A nanobody against a Streptomyces anti-sigma factor antagonist: substitutions as worked problems

Target, an anti-sigma factor antagonist from Streptomyces (possibly one domain of it): MSENRTTSGPRPAPSEGGGTTVVALDGEIDMLSVDALAQRLDALTAGPRPDLVLDLRPATFIDCSGLGVLCRARNRTLARRGRLRLVAESTSFARLLRLSGLGGVFEVHRKLP
Starting binder, a nanobody of 119 residues: QVQLVESGGGLVQAGGSLRLSCAASGSIASNNIMGWYRQAPGKQRELVAAINSAGDTDYADSVKGRFTISRDNAKNTVYLQMNSLKPGDTAVYYCNLYDIPNFTISYYWGQGTQVTVSS

This is the structural model for those sequences.
Amino acid sequence: MSENRTTSGPRPAPSEGGGTTVVALDGEIDMLSVDALAQRLDALTAGPRPDLVLDLRPATFIDCSGLGVLCRARNRTLARRGRLRLVAESTSFARLLRLSGLGGVFEVHRKLP
Amino acid sequence: QVQLVESGGGLVQAGGSLRLSCAASGSIASNNIMGWYRQAPGKQRELVAAINSAGDTDYADSVKGRFTISRDNAKNTVYLQMNSLKPGDTAVYYCNLYDIPNFTISYYWGQGTQVTVSS
């Protein structure tokens, strides 16, 4: 249905050859937007063995409320024996991870894997 | 459930100082972030300063060198020392807590305390 999104829709192909879903997160990720984001990520992590890449590079801002949604997605993914990766380059995001004590909790890349 | 109680706001001349305090009561995780946001009339709420339980800090560029955040972990109390105040610092200052138990994040806000800096 949503063919104009990234090449991976909300329901990626089976994990055998291309089960990775890539989602770009843009704009401000704060307490005004986190409910909608949480619903979206809940849907993407509902199935077995979700394989999800969240690209944070287009985001203009993220705070601890946004980070909480990422934590929820990670917890849901790991509970289903999946894999969550983040793509992030900003020094502000690195500082947020350090301040929250979550720096070692996420698998973080500087570019799409 | 957590309650945040702010104090220390008021009216001060430009160039002056104020010290804000915020005490958190209730059950909070050892991993948490306390801080201060402010909101001036007609503007969005913005981060001023934050400090985690280990003492790591983050400051808005506009207050670096003038404001200092600190905390007393035994009292779950955060302080904001505000020096060299400018009229542009006039705002309602809100205490904030991010509680981070077991890789989850909950957040709480205080009622706010008015800071007014006269020229």
């Amino acid at each position: 249905m949503s063919e104009n999104r990234t090449t991976s829709g909300p329901r990626p192909a089976p994990s055998e050859g291309g089960g990775t879903t890539v989602v770009a997160l843009d704009g401000e990720i704060d307490m005004l937007s986190v409910d909608a984001l949480a619903q979206r990520l809940d849907a993407l992590t509902a199935g077995p063995r979700p394989d999800l890449v969240l690209d944070l590079r287009p985001a203009t801002f993220i705070d601890c409320s946004g980070l909480g949604v990422l934590c929820r997605a990670r917890n849901r993914t790991l509970a289903r024996r999946g894999r969550l990766r983040l793509v992030a380059e900003s020094t502000s995001f690195a500082r947020l991870l350090r301040l929250s004590g979550l720096g070692g909790v996420f698998e973080v890349h500087r570019k799409l894997p | 459930q957590v309650q945040l109680v702010e104090s220390g706001g008021g009216l001060v001349q430009a160039g002056g100082s104020l010290r804000l305090s915020c005490a958190a009561s209730g059950s909070i995780a050892s991993n948490n972030i306390m801080g201060w946001y402010r909101q001036a009339p007609g503007k969005q709420r913005e981060l001023v300063a934050a400090i985690n339980s280990a003492g790591d800090t983050d400051y808005a560029d506009s207050v670096k060198g003038r404001f200092t955040i600190s905390r007393d972990n035994a009292k779950n109390t955060v302080y904001l020392q505000m020096n060299s105040l400018k009229p542009g610092d006039t705002a309602v200052y809100y205490c904030n807590l991010y509680d981070i138990p077991n890789f989850t994040i909950s957040y709480y806000w205080g009622q706010g305390t008015q800071v007014t800096v006269s020229s």

Proteins of this family help control transcription by binding anti-sigma factors. The site combines helical residues (Cys64, Ser65, Leu67, Gly68, Cys71, Arg74, Asn75, Arg98, Leu99, Ser100) with loop residues (Met31, Leu32, Gly101, Leu102, Val105). It is largely greasy, with arginines at its edge. All structures and binding outcomes described here come from a structure prediction model, not from experiments.

Binder residues are numbered sequentially along the chain. In the starting model, the side chains of the binder's Asn31 (CDR1) and Asn52 (CDR2) hydrogen-bond to the target's backbone at Ser100 and Leu99. Binder Ile33 sits against Leu99 and Ser100, and Asp58 forms a salt bridge with target Arg95. From CDR3, Tyr98 meets Cys64 and Ser65, Ile100 meets Ser100, Phe103 lies on Leu102 and Val105 while its backbone hydrogen-bonds to Asn75, and Ile105 fills a pocket of Leu67, Gly68, Cys71 and Leu102. Framework Trp109 covers Met31.

Each mutant below is compared with the parent sequence, meaning the best design so far.

1. Problem: Three substitutions enter together: I51R and D56V in CDR2, and S106D in CDR3. In the parent sequence Ile51 and Ser106 have no lasting contact with the target, and Asp56 only grazes target Arg98 and Leu99. What happens to predicted binding?
Solution: It is improved, and all three substitutions are carried forward. Val56 now packs against the target's Arg98 and Leu99, while Arg51 and Asp106 still touch nothing steadily and Asn52 loses its packing on Leu99. A greasy valine probably suits Leu99 better than a charged aspartate, though the three changes are not separated.

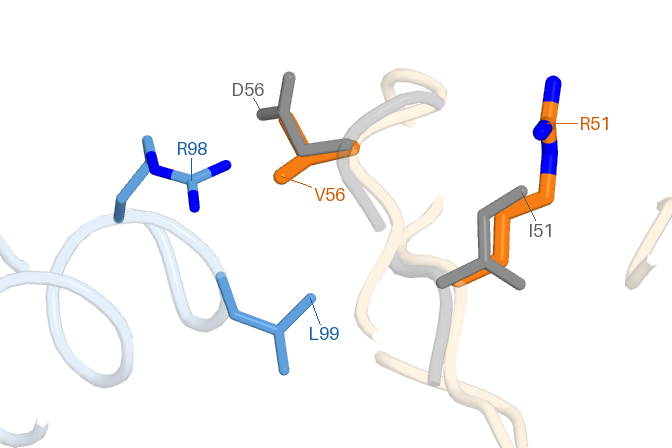
Close-up of D56V and I51R beside target Arg98 and Leu99, with the old side chains gray, the new ones orange and the target's residues blue. The close-ups each come from a single predicted structure, whose polar contacts are dashed; the description keeps to bonds found in a majority of the models.

2. Problem: I100T changes one CDR3 residue. Ile100 of the parent sequence nestles against target Ser100 and Leu102. Can threonine stand in for it?
Solution: The predicted effect is strongly negative, and the parent sequence stays. The model no longer finds a placement it trusts, so there are no new contacts to read. Threonine is smaller and more polar than isoleucine, which likely costs greasy contact.

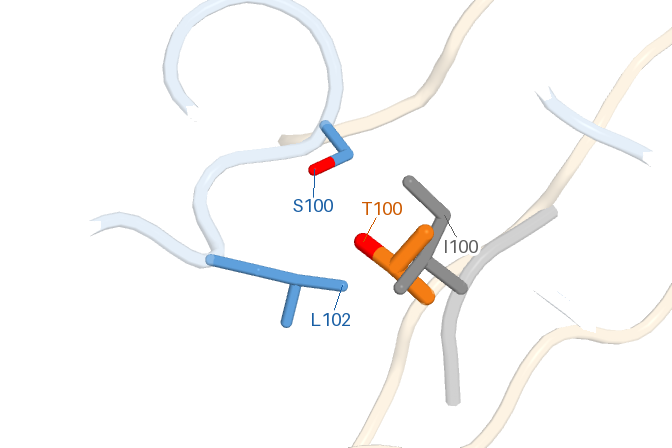
Close-up of I100T with target Ser100 and Leu102.

3. Problem: S30R puts a long, positively charged side chain in CDR1, where Ser30 has no steady contact with the target. Does the extra reach matter?
Solution: Predicted binding is essentially unchanged, so the parent sequence is kept. Arg30 finds no lasting partner on the target either, which fits the flat result.

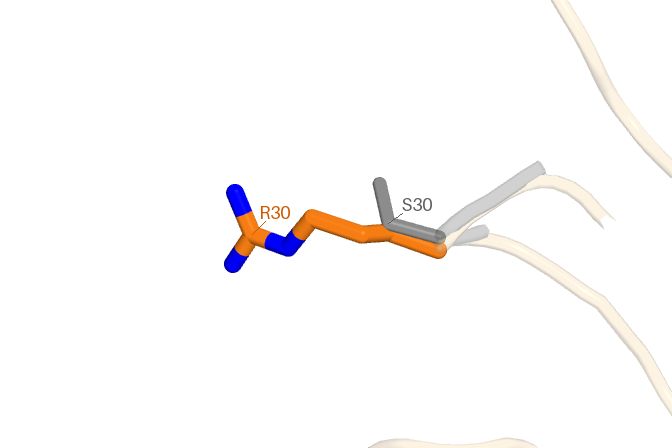
Close-up of S30R, with no target residue close enough to be drawn.

4. Problem: This mutant combines A50R and D58N in CDR2 with Y98F and I105L in CDR3. In the parent sequence Ala50 brushes target Leu99, Asp58 is salt-bridged to Arg95, Tyr98 rests on Cys64, and Ile105 fills the pocket of Leu67, Gly68 and Cys71. How does the set fare?
Solution: It is far inferior by the score and is dropped. No reliable pose emerges. Asn58 is uncharged and cannot keep the salt bridge with Arg95, which may contribute, but four changes at once leave the blame unassigned.

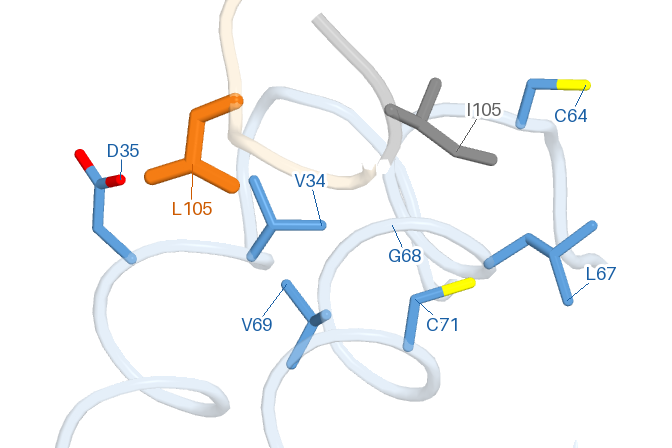
Close-up of I105L, the mutant laid onto the earlier design's pose, with target Val34, Asp35, Cys64, Leu67, Gly68, Val69 and Cys71.

5. Problem: N52G removes a CDR2 side chain that hydrogen-bonds to the target's backbone at Leu99. How much does that bond count for?
Solution: Very little, by this prediction: the modelled interaction is about as strong as before, and the parent sequence stays. Gly52 merely grazes Leu99. Glycine has no side chain to make the bond, so its loss appears to be tolerated.

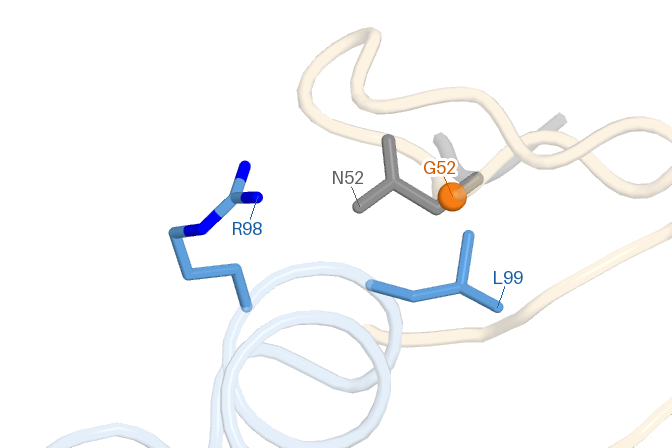
Close-up of N52G with target Arg98 and Leu99.

6. Problem: I33M exchanges one greasy CDR1 side chain for another. Ile33 packs on the target's Leu99 and Ser100. Is methionine an equal substitute?
Solution: No; the modelled interaction gets much weaker, and Ile33 is retained. Met33 still packs on Leu99 but not on Ser100. Elsewhere Val56 loses Arg98 and Leu99, and Ile100 loses Leu102, while Gln44 gains a hydrogen bond to target Glu28 and Asp58 packs on Leu99. The longer, more flexible methionine may disturb its neighbours' fit.

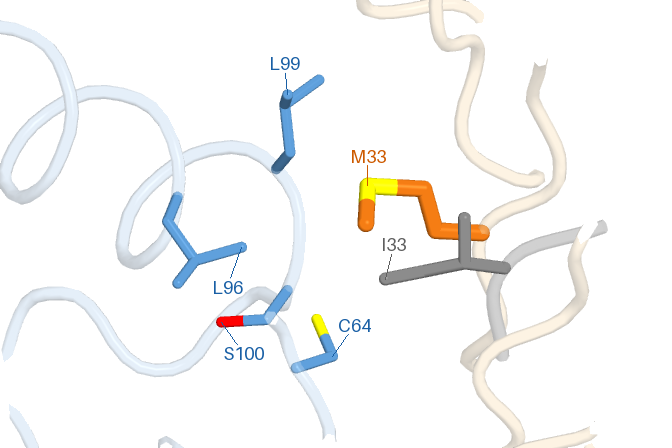
Close-up of I33M with target Cys64, Leu96, Leu99 and Ser100.

7. Problem: Y107G strips a large aromatic side chain from CDR3. In the parent sequence Tyr107 packs on target Met31 and Ser65. What does its removal do?
Solution: The mutant is superior by the score, and Gly107 joins the parent sequence. Gly107 has no steady contact, while Asn52 regains its packing on target Leu99. Losing two contacts does not explain a gain; perhaps the bulky ring was hindering a better fit.

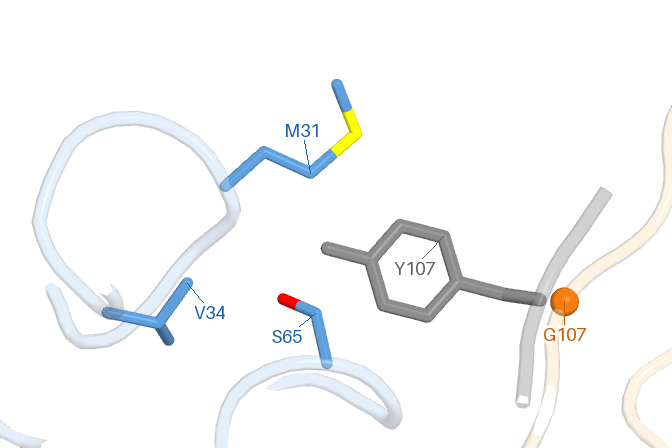
Close-up of Y107G with target Met31, Val34 and Ser65.

8. Problem: Four substitutions arrive together: N31I, V56D, F103Y and G107Y. Asn31 hydrogen-bonds to the backbone of target Ser100, Val56 packs on Arg98 and Leu99, Phe103 packs on Val105 with a backbone bond to Asn75, and Gly107 is free of the target. Two of the changes restore starting residues. What follows?
Solution: Predicted binding is greatly reduced, and the parent sequence is unchanged. The model commits to no pose. Isoleucine's side chain cannot hydrogen-bond as asparagine's does, one possible factor among four.

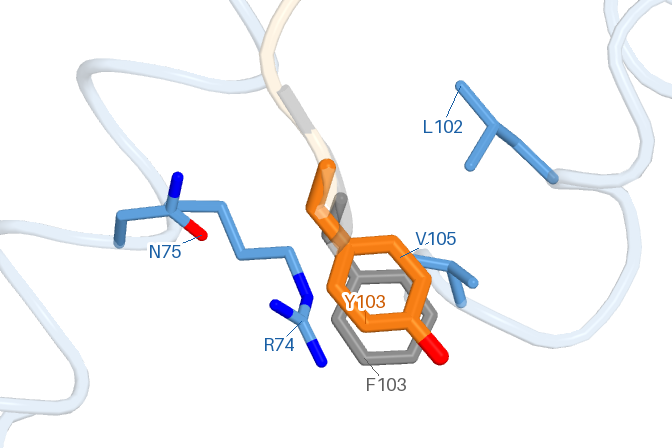
Close-up of F103Y with target Arg74, Asn75, Leu102 and Val105.

9. Problem: A50T, N52D and V56G alter CDR2, and F103Y alters CDR3. Ala50 brushes target Leu99, Asn52 packs on and hydrogen-bonds to it, Val56 covers Arg98 and Leu99, and Phe103 holds Val105 and Asn75. Does the binder keep its place?
Solution: It does not: the pose shifts, and the mutant is far inferior by the score, so none of the four is kept. Thr50 now skims target Ala79, Asp52 hydrogen-bonds to Asn75, and Tyr103 packs on Phe106 and Glu107. Gly56 touches nothing steadily; having no side chain, it cannot replace valine's packing, which may matter here.

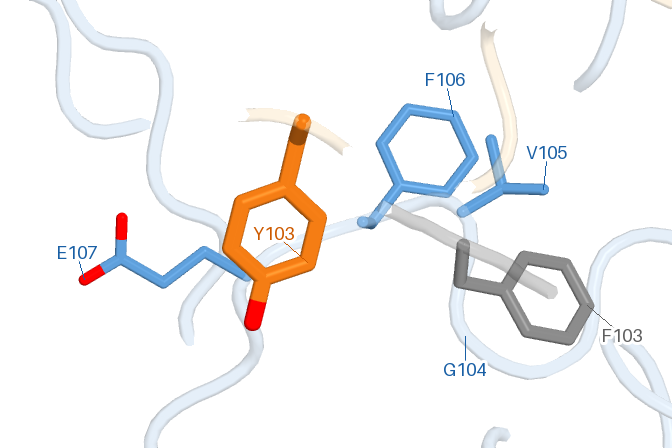
Close-up of F103Y, the old binder laid onto the new pose, with target Gly104, Val105, Phe106 and Glu107.

10. Problem: N31P, Y98E, I100L and F103Y are made at once. The parent residues hydrogen-bond to the backbone of target Ser100 (Asn31), pack on Cys64 (Tyr98), pack on Ser100 and Leu102 (Ile100), and hold Asn75 and Val105 (Phe103). Does the interface survive?
Solution: The predicted effect is strongly negative, and the parent sequence remains. No dependable pose is left to inspect. Glu98 puts a charge where an aromatic ring had packed, a likely but unproven contributor.

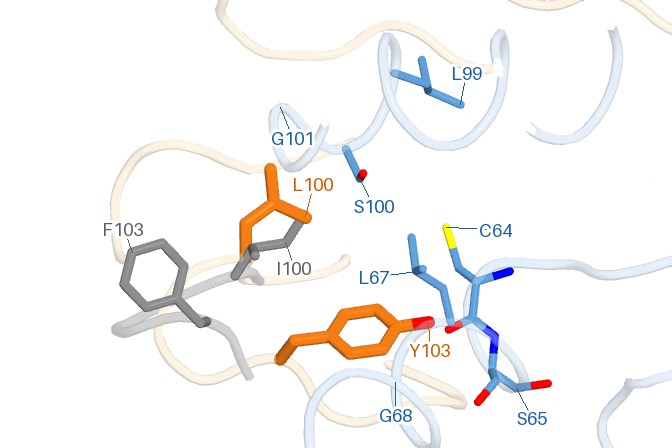
Close-up of F103Y and I100L, the mutant laid onto the earlier design's pose, with target Cys64, Ser65, Leu67, Gly68, Leu99, Ser100 and Gly101.

11. Problem: Here I33N, V56R, Y98H and F103Y are combined. Ile33 packs on target Leu99 and Ser100, Val56 on Arg98 and Leu99, Tyr98 on Cys64, and Phe103 on Val105, with its backbone bonded to Asn75. What does the model make of them?
Solution: The modelled interaction becomes far weaker, and all four are discarded. The binder's position is left uncertain. Arg56 would bring positive charge towards target Arg98, which may repel it, though the other changes could be equally responsible.

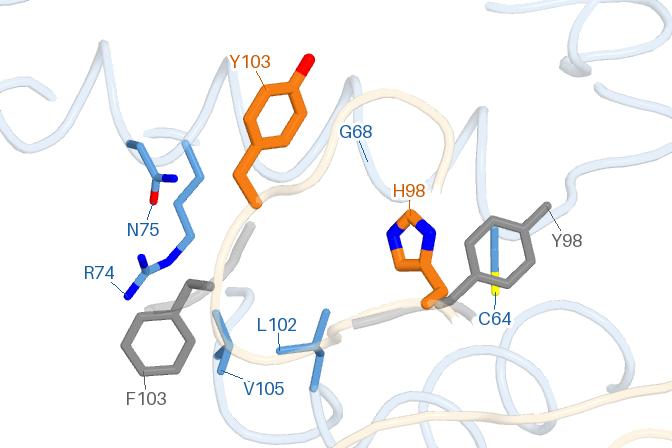
Close-up of F103Y and Y98H, the mutant laid onto the earlier design's pose, with target Cys64, Gly68, Arg74, Asn75, Leu102 and Val105.

12. Problem: N31H, I100S and F103Y form a triple mutant. Asn31 hydrogen-bonds to the backbone of target Ser100, Ile100 packs on Ser100 and Leu102, and Phe103 engages Asn75 and Val105. Can the trio hold on?
Solution: By the score it is inferior by a wide margin, and the parent sequence stands. Again the model offers no convincing pose. Serine is small and polar, so it probably gives up isoleucine's greasy contact, as threonine may have done at the same position.

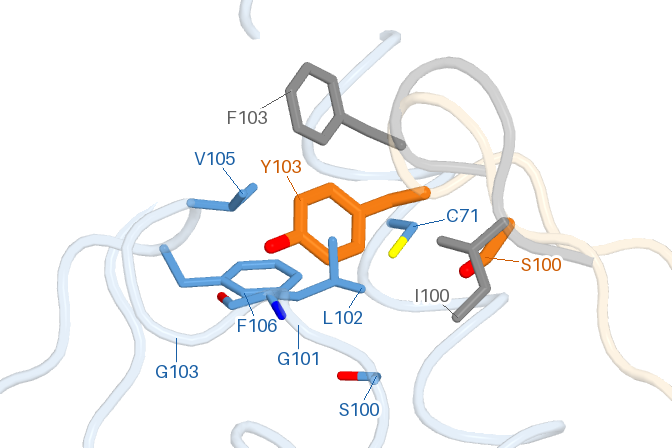
Close-up of F103Y and I100S, the mutant laid onto the earlier design's pose, with target Cys71, Ser100, Gly101, Leu102, Gly103, Val105 and Phe106.

13. Problem: N31Y, N52Y and F103W enlarge three side chains, while Y98I removes a ring. Asn31 and Asn52 hydrogen-bond to the target's backbone at Ser100 and Leu99, Tyr98 packs on Cys64, and Phe103 on Val105. Is more bulk useful?
Solution: Not in this combination: predicted binding is sharply reduced, and nothing is carried forward. No pose can be relied on. Tyrosine is much larger than asparagine and may crowd positions 31 and 52, but the test cannot isolate this.

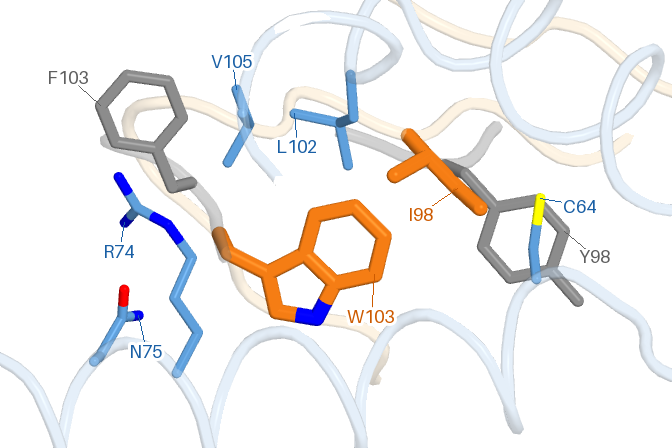
Close-up of F103W and Y98I, the mutant laid onto the earlier design's pose, with target Cys64, Arg74, Asn75, Leu102 and Val105.

14. Problem: A54G trims a CDR2 side chain that has no steady contact with the target. Is there any effect?
Solution: None to speak of; predicted binding is level with the parent sequence, which is retained. Gly54 is equally free of the target, consistent with a neutral result.

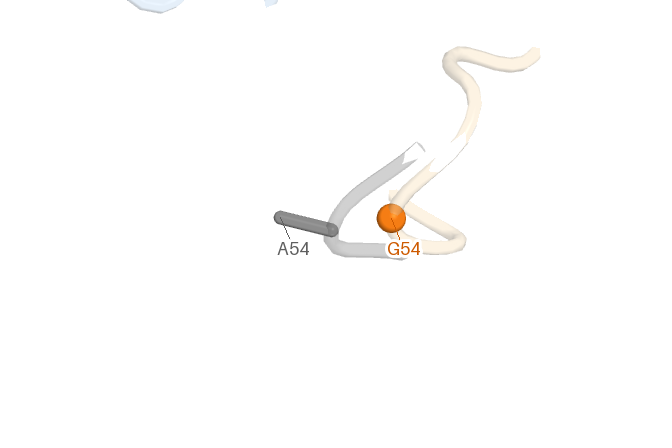
Close-up of A54G, with no target residue close enough to be drawn.

15. Problem: V56S, D58E, I100L and F103T are tested as a set. Val56 packs on target Arg98 and Leu99, Asp58 is salt-bridged to Arg95, Ile100 packs on Ser100 and Leu102, and Phe103 packs on Val105 beside its backbone bond to Asn75. Do these smaller shifts in chemistry pass?
Solution: They do not; the modelled interaction gets much weaker, and the parent sequence is kept. The pose is lost to uncertainty. Thr103 has no aromatic ring to lay on Val105, which may be part of the cause.

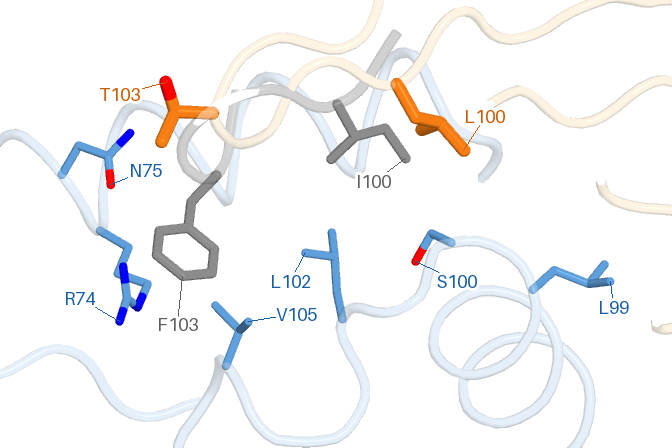
Close-up of F103T and I100L with target Arg74, Asn75, Leu99, Ser100, Leu102 and Val105.

16. Problem: S53R, A54G and T57S change CDR2, and F103Y changes CDR3. Ser53, Ala54 and Thr57 have no steady target contact, whereas Phe103 packs on Val105 and bonds to Asn75 through its backbone. What does the combination bring?
Solution: Predicted binding is improved, and all four enter the parent sequence. Tyr103 keeps both the packing and the backbone bond, as its retained aromatic ring would allow. The three CDR2 residues still touch nothing steadily, so the contacts do not show where the gain arises.

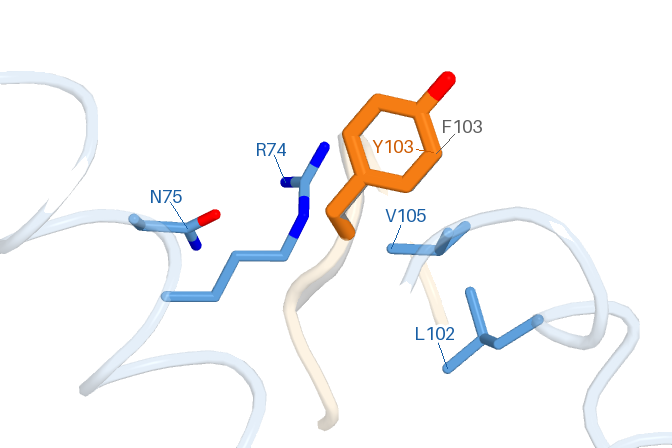
Close-up of F103Y with target Arg74, Asn75, Leu102 and Val105.

17. Problem: Y98H tests a CDR3 position alone. Tyr98 packs on target Cys64. Will a different ring do?
Solution: The mutant is plainly inferior by the score, and Tyr98 stays. His98 still packs on Cys64, so the contact list hardly changes. Histidine's smaller, more polar ring probably makes a poorer partner there.

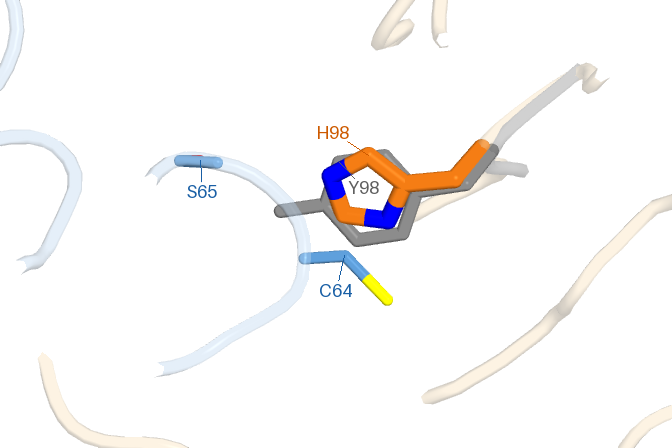
Close-up of Y98H with target Cys64 and Ser65.

18. Problem: I100N, Y103Q and T104I fall close together in CDR3. Ile100 packs on target Ser100 and Leu102, Tyr103 packs on Val105 with a backbone bond to Asn75, and Thr104 grazes Cys71 and Asn75. Does the loop still work?
Solution: The predicted effect is strongly negative, and the substitutions are rejected. The model gives no placement worth trusting. Polar Asn100 probably suits Leu102 less well than isoleucine, though Gln103 and Ile104 may also contribute.

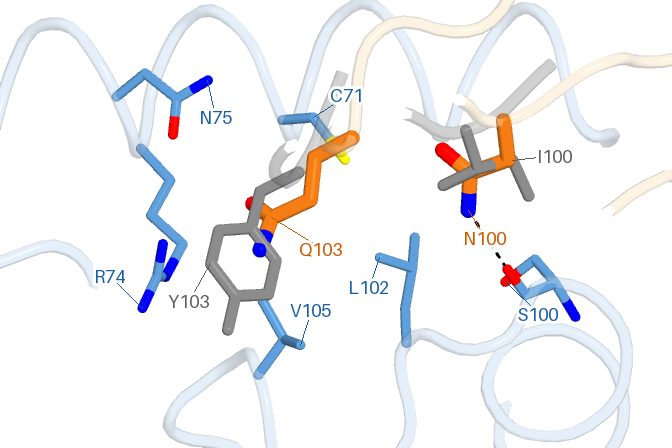
Close-up of Y103Q and I100N with target Cys71, Arg74, Asn75, Ser100, Leu102 and Val105.

19. Problem: The mutant carries N31S, Y98N, N102D and T104V. Asn31 hydrogen-bonds to the backbone of target Ser100, Tyr98 packs on Cys64, Asn102 skims Asn75, and Thr104 skims Cys71 and Asn75. What becomes of these contacts?
Solution: Several persist, yet predicted binding is greatly reduced and the parent sequence is unchanged. Asn98 still packs on Cys64, and Asp102 and Val104 still skim Asn75. Ser31 only grazes Ser100, without the hydrogen bond; its shorter side chain may fall short.

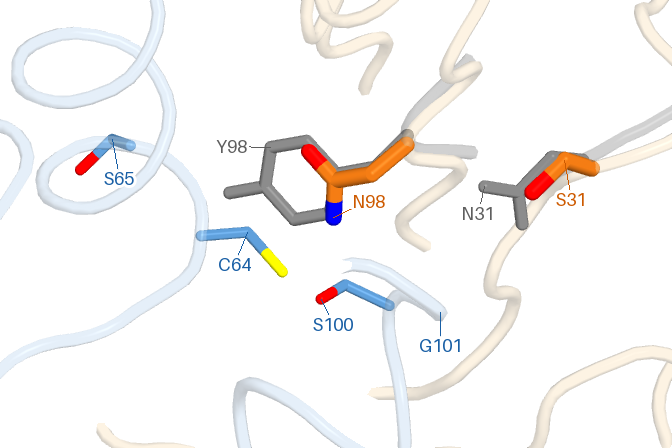
Close-up of Y98N and N31S with target Cys64, Ser65, Ser100 and Gly101.

The best design overall is therefore the mutant from problem 16, carrying I51R, S53R, A54G, D56V, T57S, F103Y, S106D and Y107G relative to the start. Its predicted binding is far better than the starting design's, and its modelled interface is confident.

Final binder: QVQLVESGGGLVQAGGSLRLSCAASGSIASNNIMGWYRQAPGKQRELVAARNRGGVSDYADSVKGRFTISRDNAKNTVYLQMNSLKPGDTAVYYCNLYDIPNYTIDGYWGQGTQVTVSS

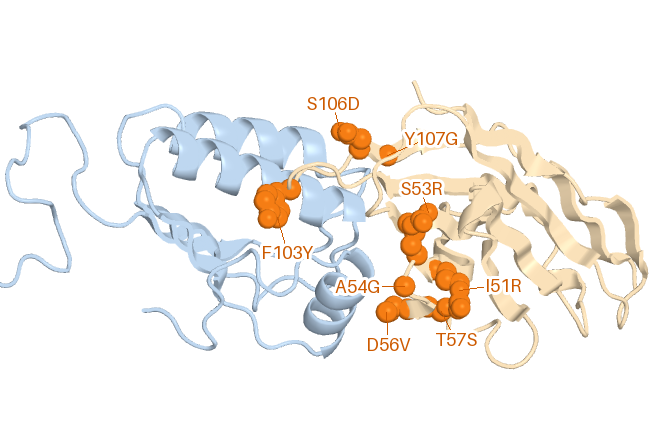
The whole final complex, with the target pale blue, the binder pale orange, and the side chains that differ from the start as orange spheres.

What this target wants from a binder

The predictions favor a greasy core with a few polar anchors. Isoleucine is preferred at binder positions 33 and 100, facing target Leu99, Ser100 and Leu102: methionine at 33 and threonine at 100 each do great harm alone. Leucine at 100 fails only in company, so it remains open. Tyrosine is favored at 98 against Cys64, since histidine alone is worse.

Other positions are less certain. Position 103 appears to want an aromatic ring over Val105; tyrosine appears in several failed sets but also in an improved one, so it is tolerated. Valine at 56 arrives with a gain, and every set that replaces it fails, but it is never tested alone. The same caution covers Asn31, whose replacements all fail in company, and Ile105, which fills the pocket of Leu67, Gly68, Cys71 and Leu102. Trp109 covers Met31 throughout and is never changed. Asp58 pairs with Arg95 in earlier models, but that contact is not among the final design's main ones.

Some places are forgiving. Asn52 can become glycine with little predicted cost, and positions 30 and 54 accept single changes without effect. At 107, glycine is favored over tyrosine, a reminder that more contact is not always better. The predictions advise against polar replacements in the greasy core, and against changing several contact residues at once, which usually fails and hides the reason.